# Binding the strand edge of a Leviviricetes coat protein

A lone tyrosine supplied the only aromatic ring in this site on a Leviviricetes coat protein. It sat on an exposed β-strand, with aliphatic and basic side chains nearby. The starting design, a 63-residue minibinder, paired its second strand with that edge, while its first strand and a helix covered the neighbouring surfaces.

Target sequence: MALAATQALSKDSPTDVDTNTVSYALRAADLGRSEFSVAGLTLPSAKKLTVSHETGKAGEERHLVRLDRTEVDAFGVAATVSTYVVIVRPSNTAITAAICIEEVNRLIDFLIEGGSNANVTAILNNEV

Starting binder: SNSERTYFLAANFAPSFYIFIQIKFRNLADTGGMSEEELEERDEKELLRLVDEAIERMKREEQ

Predicted starting complex, target first:
Amino acid sequence: MALAATQALSKDSPTDVDTNTVSYALRAADLGRSEFSVAGLTLPSAKKLTVSHETGKAGEERHLVRLDRTEVDAFGVAATVSTYVVIVRPSNTAITAAICIEEVNRLIDFLIEGGSNANVTAILNNEV
Amino acid sequence: SNSERTYFLAANFAPSFYIFIQIKFRNLADTGGMSEEELEERDEKELLRLVDEAIERMKREEQ
């Protein structure tokens, strides 16, 4: 099953469906890589989502999801924040897709947990 | 340089099963003349090297 050609992504908690979404439309797809961007921005490519896949030397699968956002500050200087998730799945059969999905869900729960995104805020303040 | 900040998280859930998260901030005034495509390629290659290094470190710590 392929990724949908439009990805509607929300900045809000996933407890509410389709609120405050931004639509990323497929712009390029080739061997194991898809790129999506938001149309109509003054700065083209200012909001981009990239999904790619590769196989490591030991046969492990590596899945990369990249979200880019570029903003211009009050002085006219552009800056980019890039957020990456890399999932490394071993080649053995004990680590099933279902296990990978469960652990992705658990990590997402950690990232959005704590009222007002407290865990992400702590990470941004270099808390361990 | 001070024009970049990087946050890197690594989670090991089972033998050889890892999830890595990186958040990188870049001030585009200091790109050194690199295009968006060049920066994207460089950043991804750097990330995959960090992933490889982190996996090697975690394997050593498991011994």
């Amino acid at each position: 099953m392929a990724l949908a050609a439009t990805q509607a992504l929300s900045k809000d908690s996933p407890t509410d469906v389709d609120t405050n979404t931004v639509s990323y439309a497929l712009r390029a797809a080739d061997l194991g890589r898809s790129e999506f961007s938001v149309a109509g921005l003054t700065l083209p490519s200012a909001k981009k989502l990239t999904v790619s896949h590769e196989t490591g030397k030991a046969g492990e699968e590596r899945h990369l999801v990249r979200l880019d956002r570029t903003e211009v500050d009050a002085f006219g200087v552009a800056a980019t924040v890039s957020t990456y998730v890399v999932i490394v799945r071993p080649s053995n059969t004990a680590i099933t897709a279902a296990i990978c999905i469960e652990e992705v869900n658990r990590l997402i729960d950690f990232l959005i947990e704590g009222g007002s995104n407290a865990n992400v805020t702590a990470i941004l303040n270099n808390e361990v | 340089s001070n024009s970049e900040r990087t946050y890197f998280l690594a989670a090991n859930f089972a033998p050889s099963f890892y999830i890595f998260i990186q958040i990188k901030f870049r001030n585009l005034a200091d790109t050194g003349g690199m295009s968006e495509e060049e920066l994207e390629e460089r950043d991804e290659k750097e990330l995959l090297r960090l992933v490889d290094e982190a996996i090697e470190r975690m394997k050593r710590e498991e011994q």

All structures, and all verdicts on whether a swap strengthened, weakened or maintained binding, came from computation rather than measurement. Each step modified the reference, the best design up to that point, and its swaps were kept only if they improved on it.

## 1. Asp43 to Ile

Asp43, on the binder's helix, only grazed the target's Arg66 and Tyr84. Replacing it with Ile reduced predicted binding. No reliable complex emerged, and such slight contacts explained little, although losing a negative charge near an arginine may have mattered.

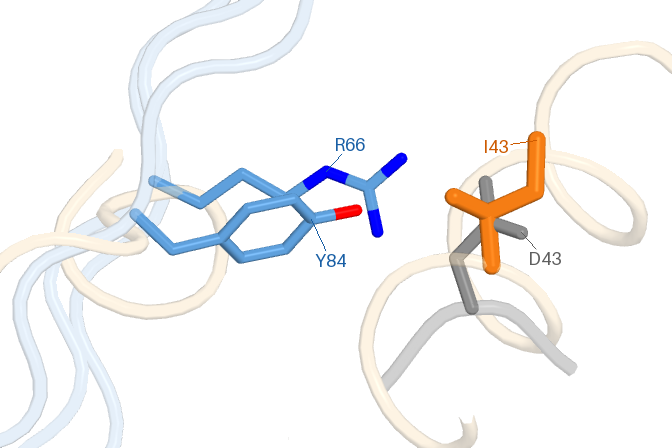
Asp43 to Ile, overlaid on the reference pose, with the old side chain gray, the new one orange, and target Arg66 and Tyr84 blue. Here and below, any dashes link polar atoms that lie close in one sampled model; the description keeps to bonds found in a majority of the models.

## 2. Ile19 to Tyr and Glu40 to Thr

Ile19, on the second strand, lay against target Val104 and Leu107, while helix residue Glu40 formed a salt bridge with target Lys48. The variant underperformed in silico and could not be placed with confidence. A bulky phenol among aliphatic groups, the missing charge, or both may have been responsible.

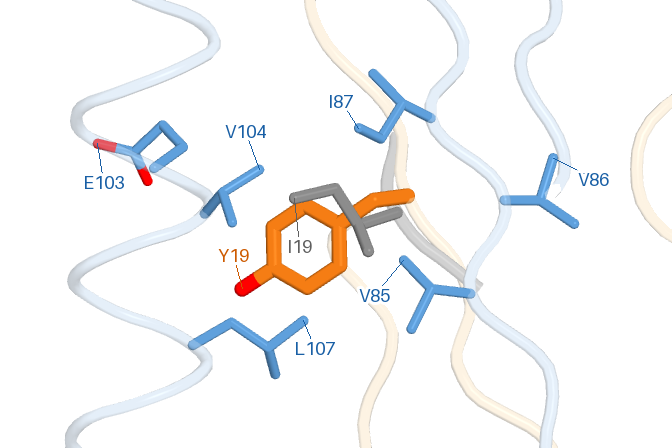
Ile19 to Tyr near target Glu103, Val104 and Leu107.

## 3. Ser16 to Gln and Ile55 to Phe

The binder's loop residue Ser16 touched target Pro90, and its helix residue Ile55 met target Val88. The pair of swaps was predicted to be harmful. The binding geometry became uncertain, perhaps because one or both larger side chains crowded this end of the interface.

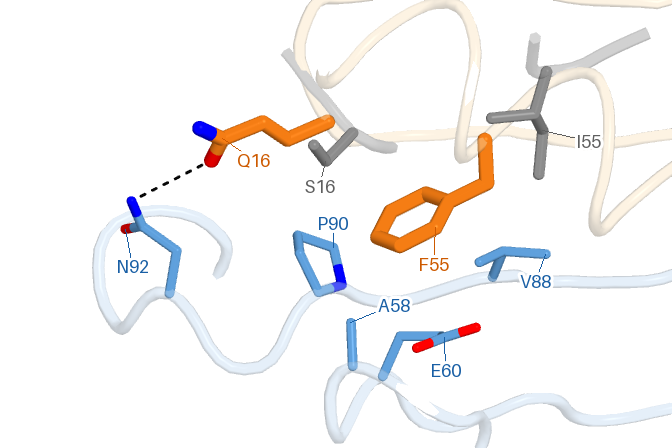
Ser16 to Gln and Ile55 to Phe, with target Val88 and Pro90.

## 4. Gln22 to Met and Ala29 to Met

On the second strand, Gln22 met target Tyr84 through packing and a backbone hydrogen bond; loop residue Ala29 brushed target Val77 and Ala78. Predicted binding was essentially unchanged, so the reference stood. Met22 preserved both interactions, and Met29 settled against Val77. Backbone pairing needs no particular side-chain group, which probably contributed to the tolerance.

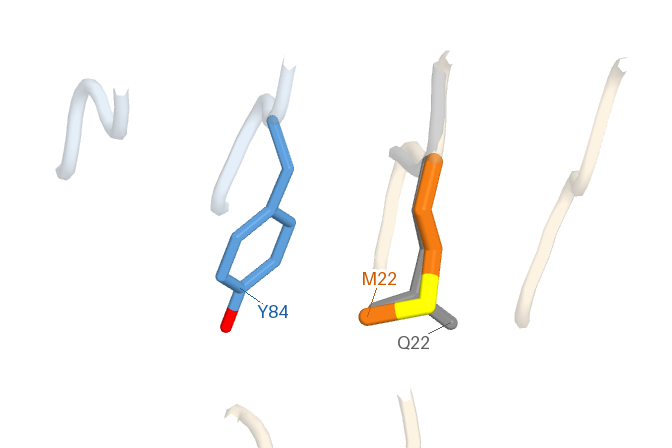
Gln22 to Met beside target Tyr84.

## 5. Phe20 to Met

Phe20, in the second strand, paired its backbone with target Val86 and rested on Val88. With Met in its place, the design underperformed in silico. No dependable bound arrangement was found, suggesting that a flexible chain substituted poorly for the broad, rigid ring.

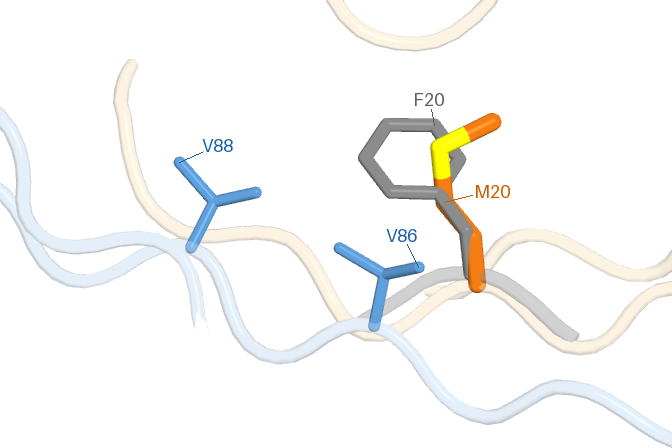
Phe20 to Met beside target Val86 and Val88.

## 6. Phe17 to Ser and Glu44 to Arg

Phe17, on the second strand, covered target Ile95, Cys100 and Glu103. Helix residue Glu44 formed salt bridges with target Arg33 and Arg66. Together, the swaps reduced predicted binding and left the complex ill defined. Lost hydrophobic cover and repulsion between arginines were both plausible causes.

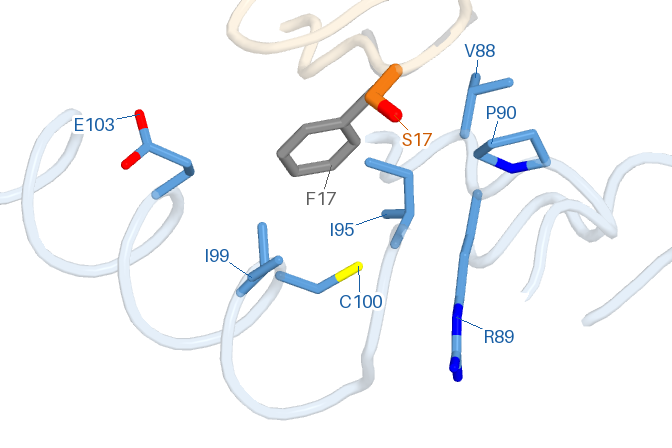
Phe17 to Ser among target Pro90, Ile95, Cys100 and Glu103.

## 7. Tyr7 to Met and Ile55 to Val

Tyr7, on the first strand, leaned on target Leu124 and hydrogen-bonded to its backbone; Ile55 touched target Val88 from the helix. This combination was predicted to be harmful. Its contacts could not be trusted, but both replacements were smaller and either may have loosened the packing.

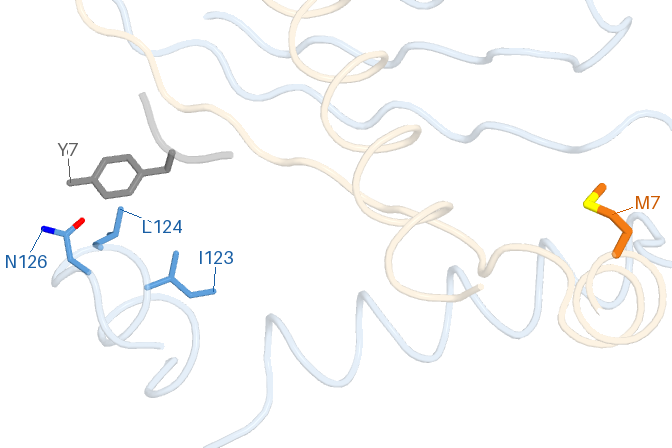
Tyr7 to Met, overlaid on the reference pose, near target Ile123, Leu124 and Asn126.

## 8. Phe25 to Ile

Phe25, on the second strand, lay against target Val81. The Ile variant outperformed the reference in silico and replaced it. Ile25 touched the same valine, so no new partner explained the gain. Its β-branched shape may have suited the strand or fitted the valine more neatly.

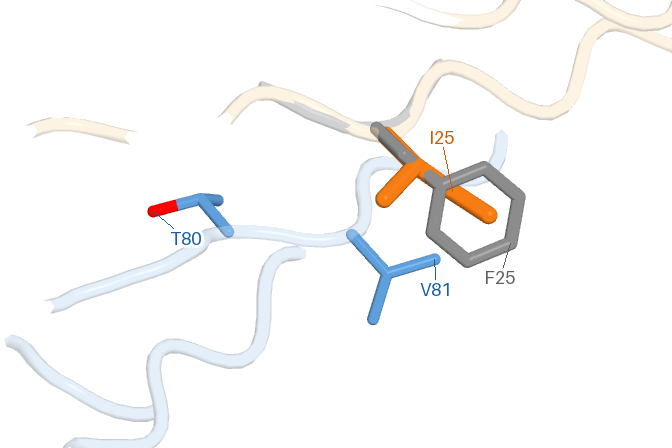
Phe25 to Ile beside target Thr80 and Val81.

## 9. Leu47 to Phe

From the helix, Leu47 reached target Tyr84 and Val86. The swap was predicted to be harmless but offered no advantage, and it was not kept. Phe47 also touched target Leu64, while binder Phe20 and Val51 lost their packing against Val86, so gains and losses may have cancelled.

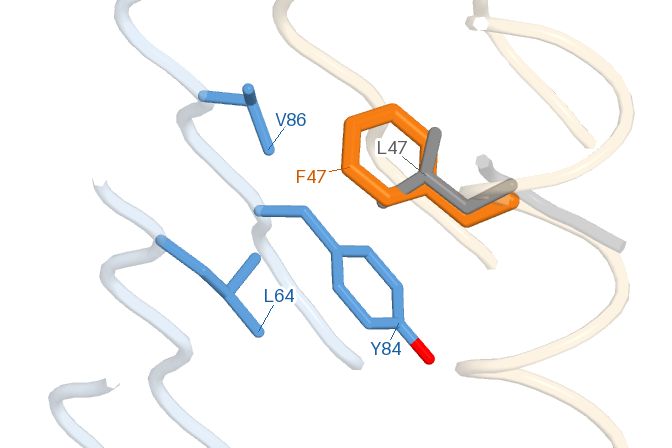
Leu47 to Phe with target Leu64, Tyr84 and Val86.

## 10. Val51 to Arg

Val51, one helical turn further on, rested on target Val86. Predicted binding was sharply reduced by Arg, and no credible complex remained. A long, charged side chain probably fitted poorly on this nonpolar patch, particularly with target Arg62 nearby.

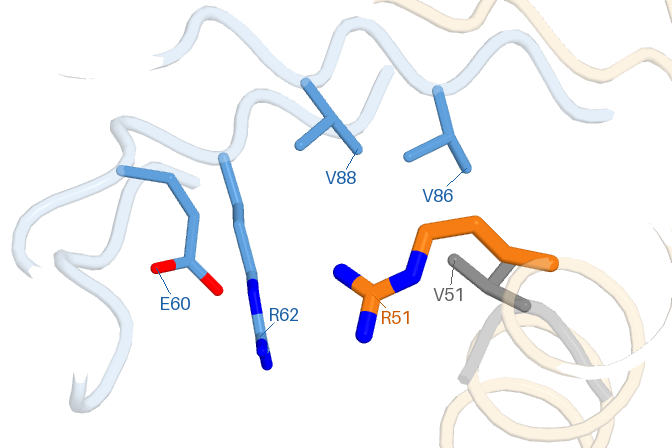
Val51 to Arg near target Glu60, Arg62, Val86 and Val88.

## 11. Gln22 to Ala and Leu48 to Trp

Gln22 was paired with target Tyr84, whereas helix residue Leu48 scarcely reached target Glu54. Predicted binding improved, and both swaps joined Ile25 in the reference. Ala22 retained the Tyr84 interactions and Trp48 spread over target Arg62 and Val86, although binder Tyr7 lost its hydrogen bond. An indole can pack against both arginine and valine, making Trp48 a plausible contributor, but neither swap was tested alone.

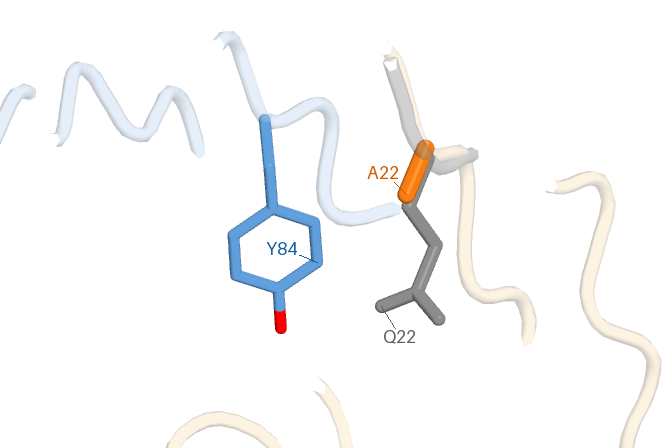
Gln22 to Ala beside target Tyr84.

## 12. Phe13 to Tyr

Phe13, on the first strand, lay against target Glu103. Adding a hydroxyl was predicted to be harmful. Tyr13 kept that contact, but binder Phe17 shifted from target Pro90 to Arg89, and binder Phe20 left target Val88. Accommodating the polar group may have disturbed the nearby packing.

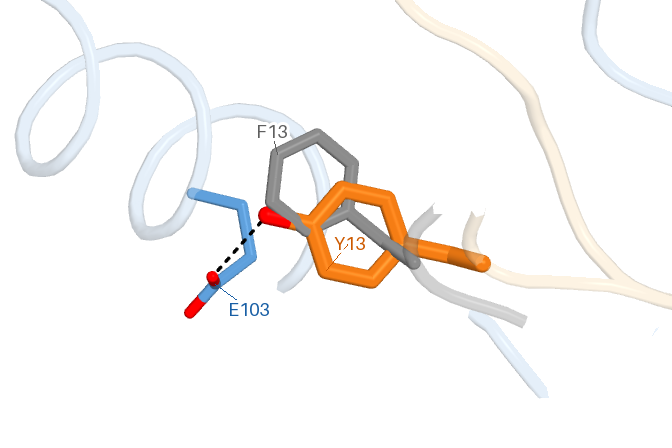
Phe13 to Tyr beside target Glu103.

## 13. Pro15 to Ala and Ile25 to Val

Pro15, in the loop between the binder's strands, skimmed target Pro90, and Ile25 met target Val81. The variant underperformed by a wide margin in silico. Val25 still reached Val81, but Ala15 had no lasting partner, and binder Phe17 exchanged target Pro90 and Glu103 for Ile87. A loop loosened by losing proline, or thinner packing at position 25, could have been the cause.

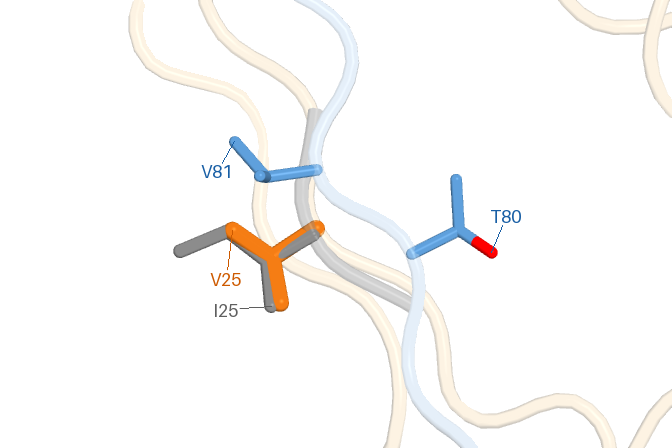
Ile25 to Val beside target Thr80 and Val81.

## 14. Phe20 to Leu and Glu44 to Phe

In the reference, Phe20 covered target Val86 and Val88, while Glu44 bridged target Arg33 and Arg66 and touched Leu64. Predicted binding was greatly reduced, with no convincing placement of the binder. Phe44 could form no salt bridges and Leu20 offered less surface, so either may have contributed.

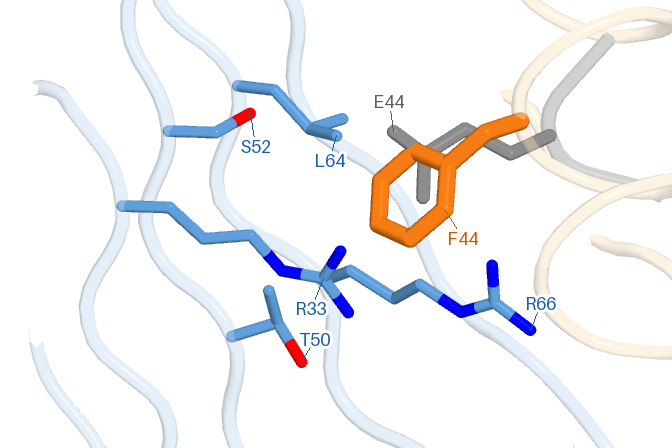
Glu44 to Phe near target Arg33, Leu64 and Arg66.

## 15. Ala11 to Phe

Ala11, on the first strand, made no persistent contact with the target. Phe was predicted to be very helpful and entered the reference. Its ring reached target Leu107, a helix residue also contacted by binder Ile19 and Ile21. It probably filled space that a methyl group could not, extending the hydrophobic cluster.

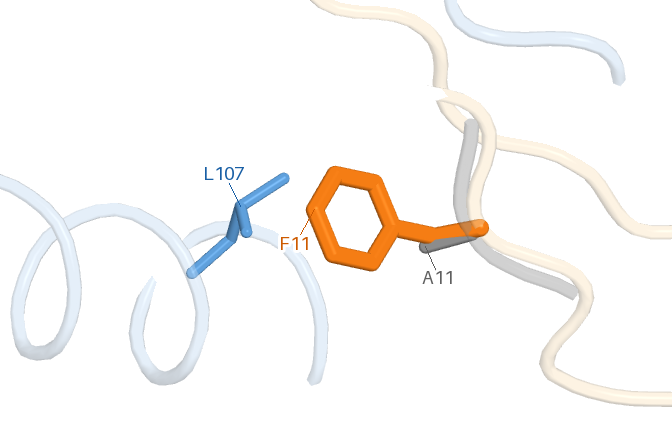
Ala11 to Phe beside target Leu107.

## 16. Arg5 to Asp and Arg26 to Thr

Arg5, on the first strand, made only glancing contact with target Asn126. Arg26, on the second, packed against target Thr80 and paired with its backbone. The double swap underperformed in silico. Asp5 found no stable partner, and Thr26 kept the hydrogen bond without the packing. That loss, or the shift toward negative charge, may have accounted for the result.

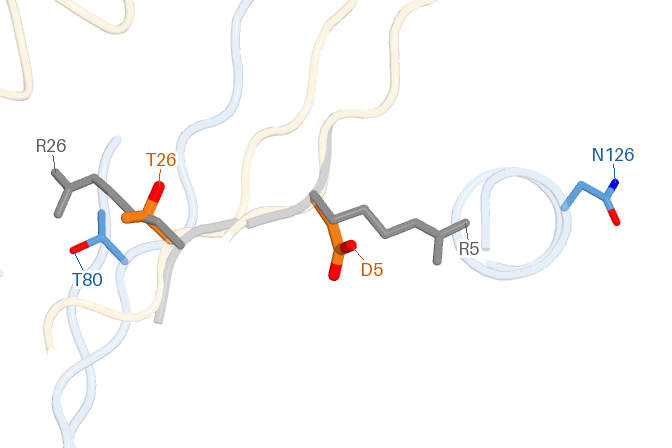
Arg26 to Thr and Arg5 to Asp, with target Thr80 and Asn126.

## What the target favored

The best design came from step 15. It combined Phe25 to Ile, Gln22 to Ala, Leu48 to Trp and Ala11 to Phe, and it far outperformed the starting binder in silico, with a confidently modelled interface.

Final binder: SNSERTYFLAFNFAPSFYIFIAIKIRNLADTGGMSEEELEERDEKELWRLVDEAIERMKREEQ

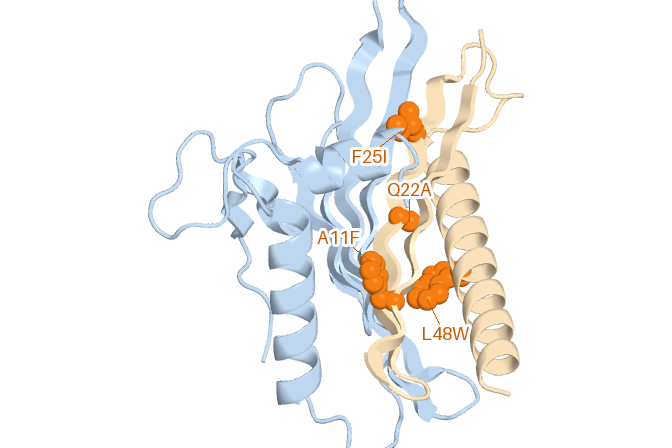
The final complex, with the target pale blue, the binder pale orange and side chains that differ from the start as orange spheres.

The predictions favored a binder strand whose backbone paired with the target from Thr80 to Val88, flanked by nonpolar packing. Toward the target's helices, this meant Phe at binder positions 11, 13 and 17 and Ile at 19 and 21. Along the target's sheet, it meant Phe20, Ile rather than Phe at 25, a compact nonpolar residue at 51, and Trp48 together with Ala22. Acidic binder residues at 40, 44 and 52 complemented the target's lysine and arginines, while positions 22, 29 and 47 tolerated some variation.

The predictions disfavored Arg at 51, Tyr at 13, Met at 20 and Ile at 43. Evidence from paired swaps alone also counted against giving up the binder's Pro15, Phe17 or the salt-bridging glutamates at 40 and 44.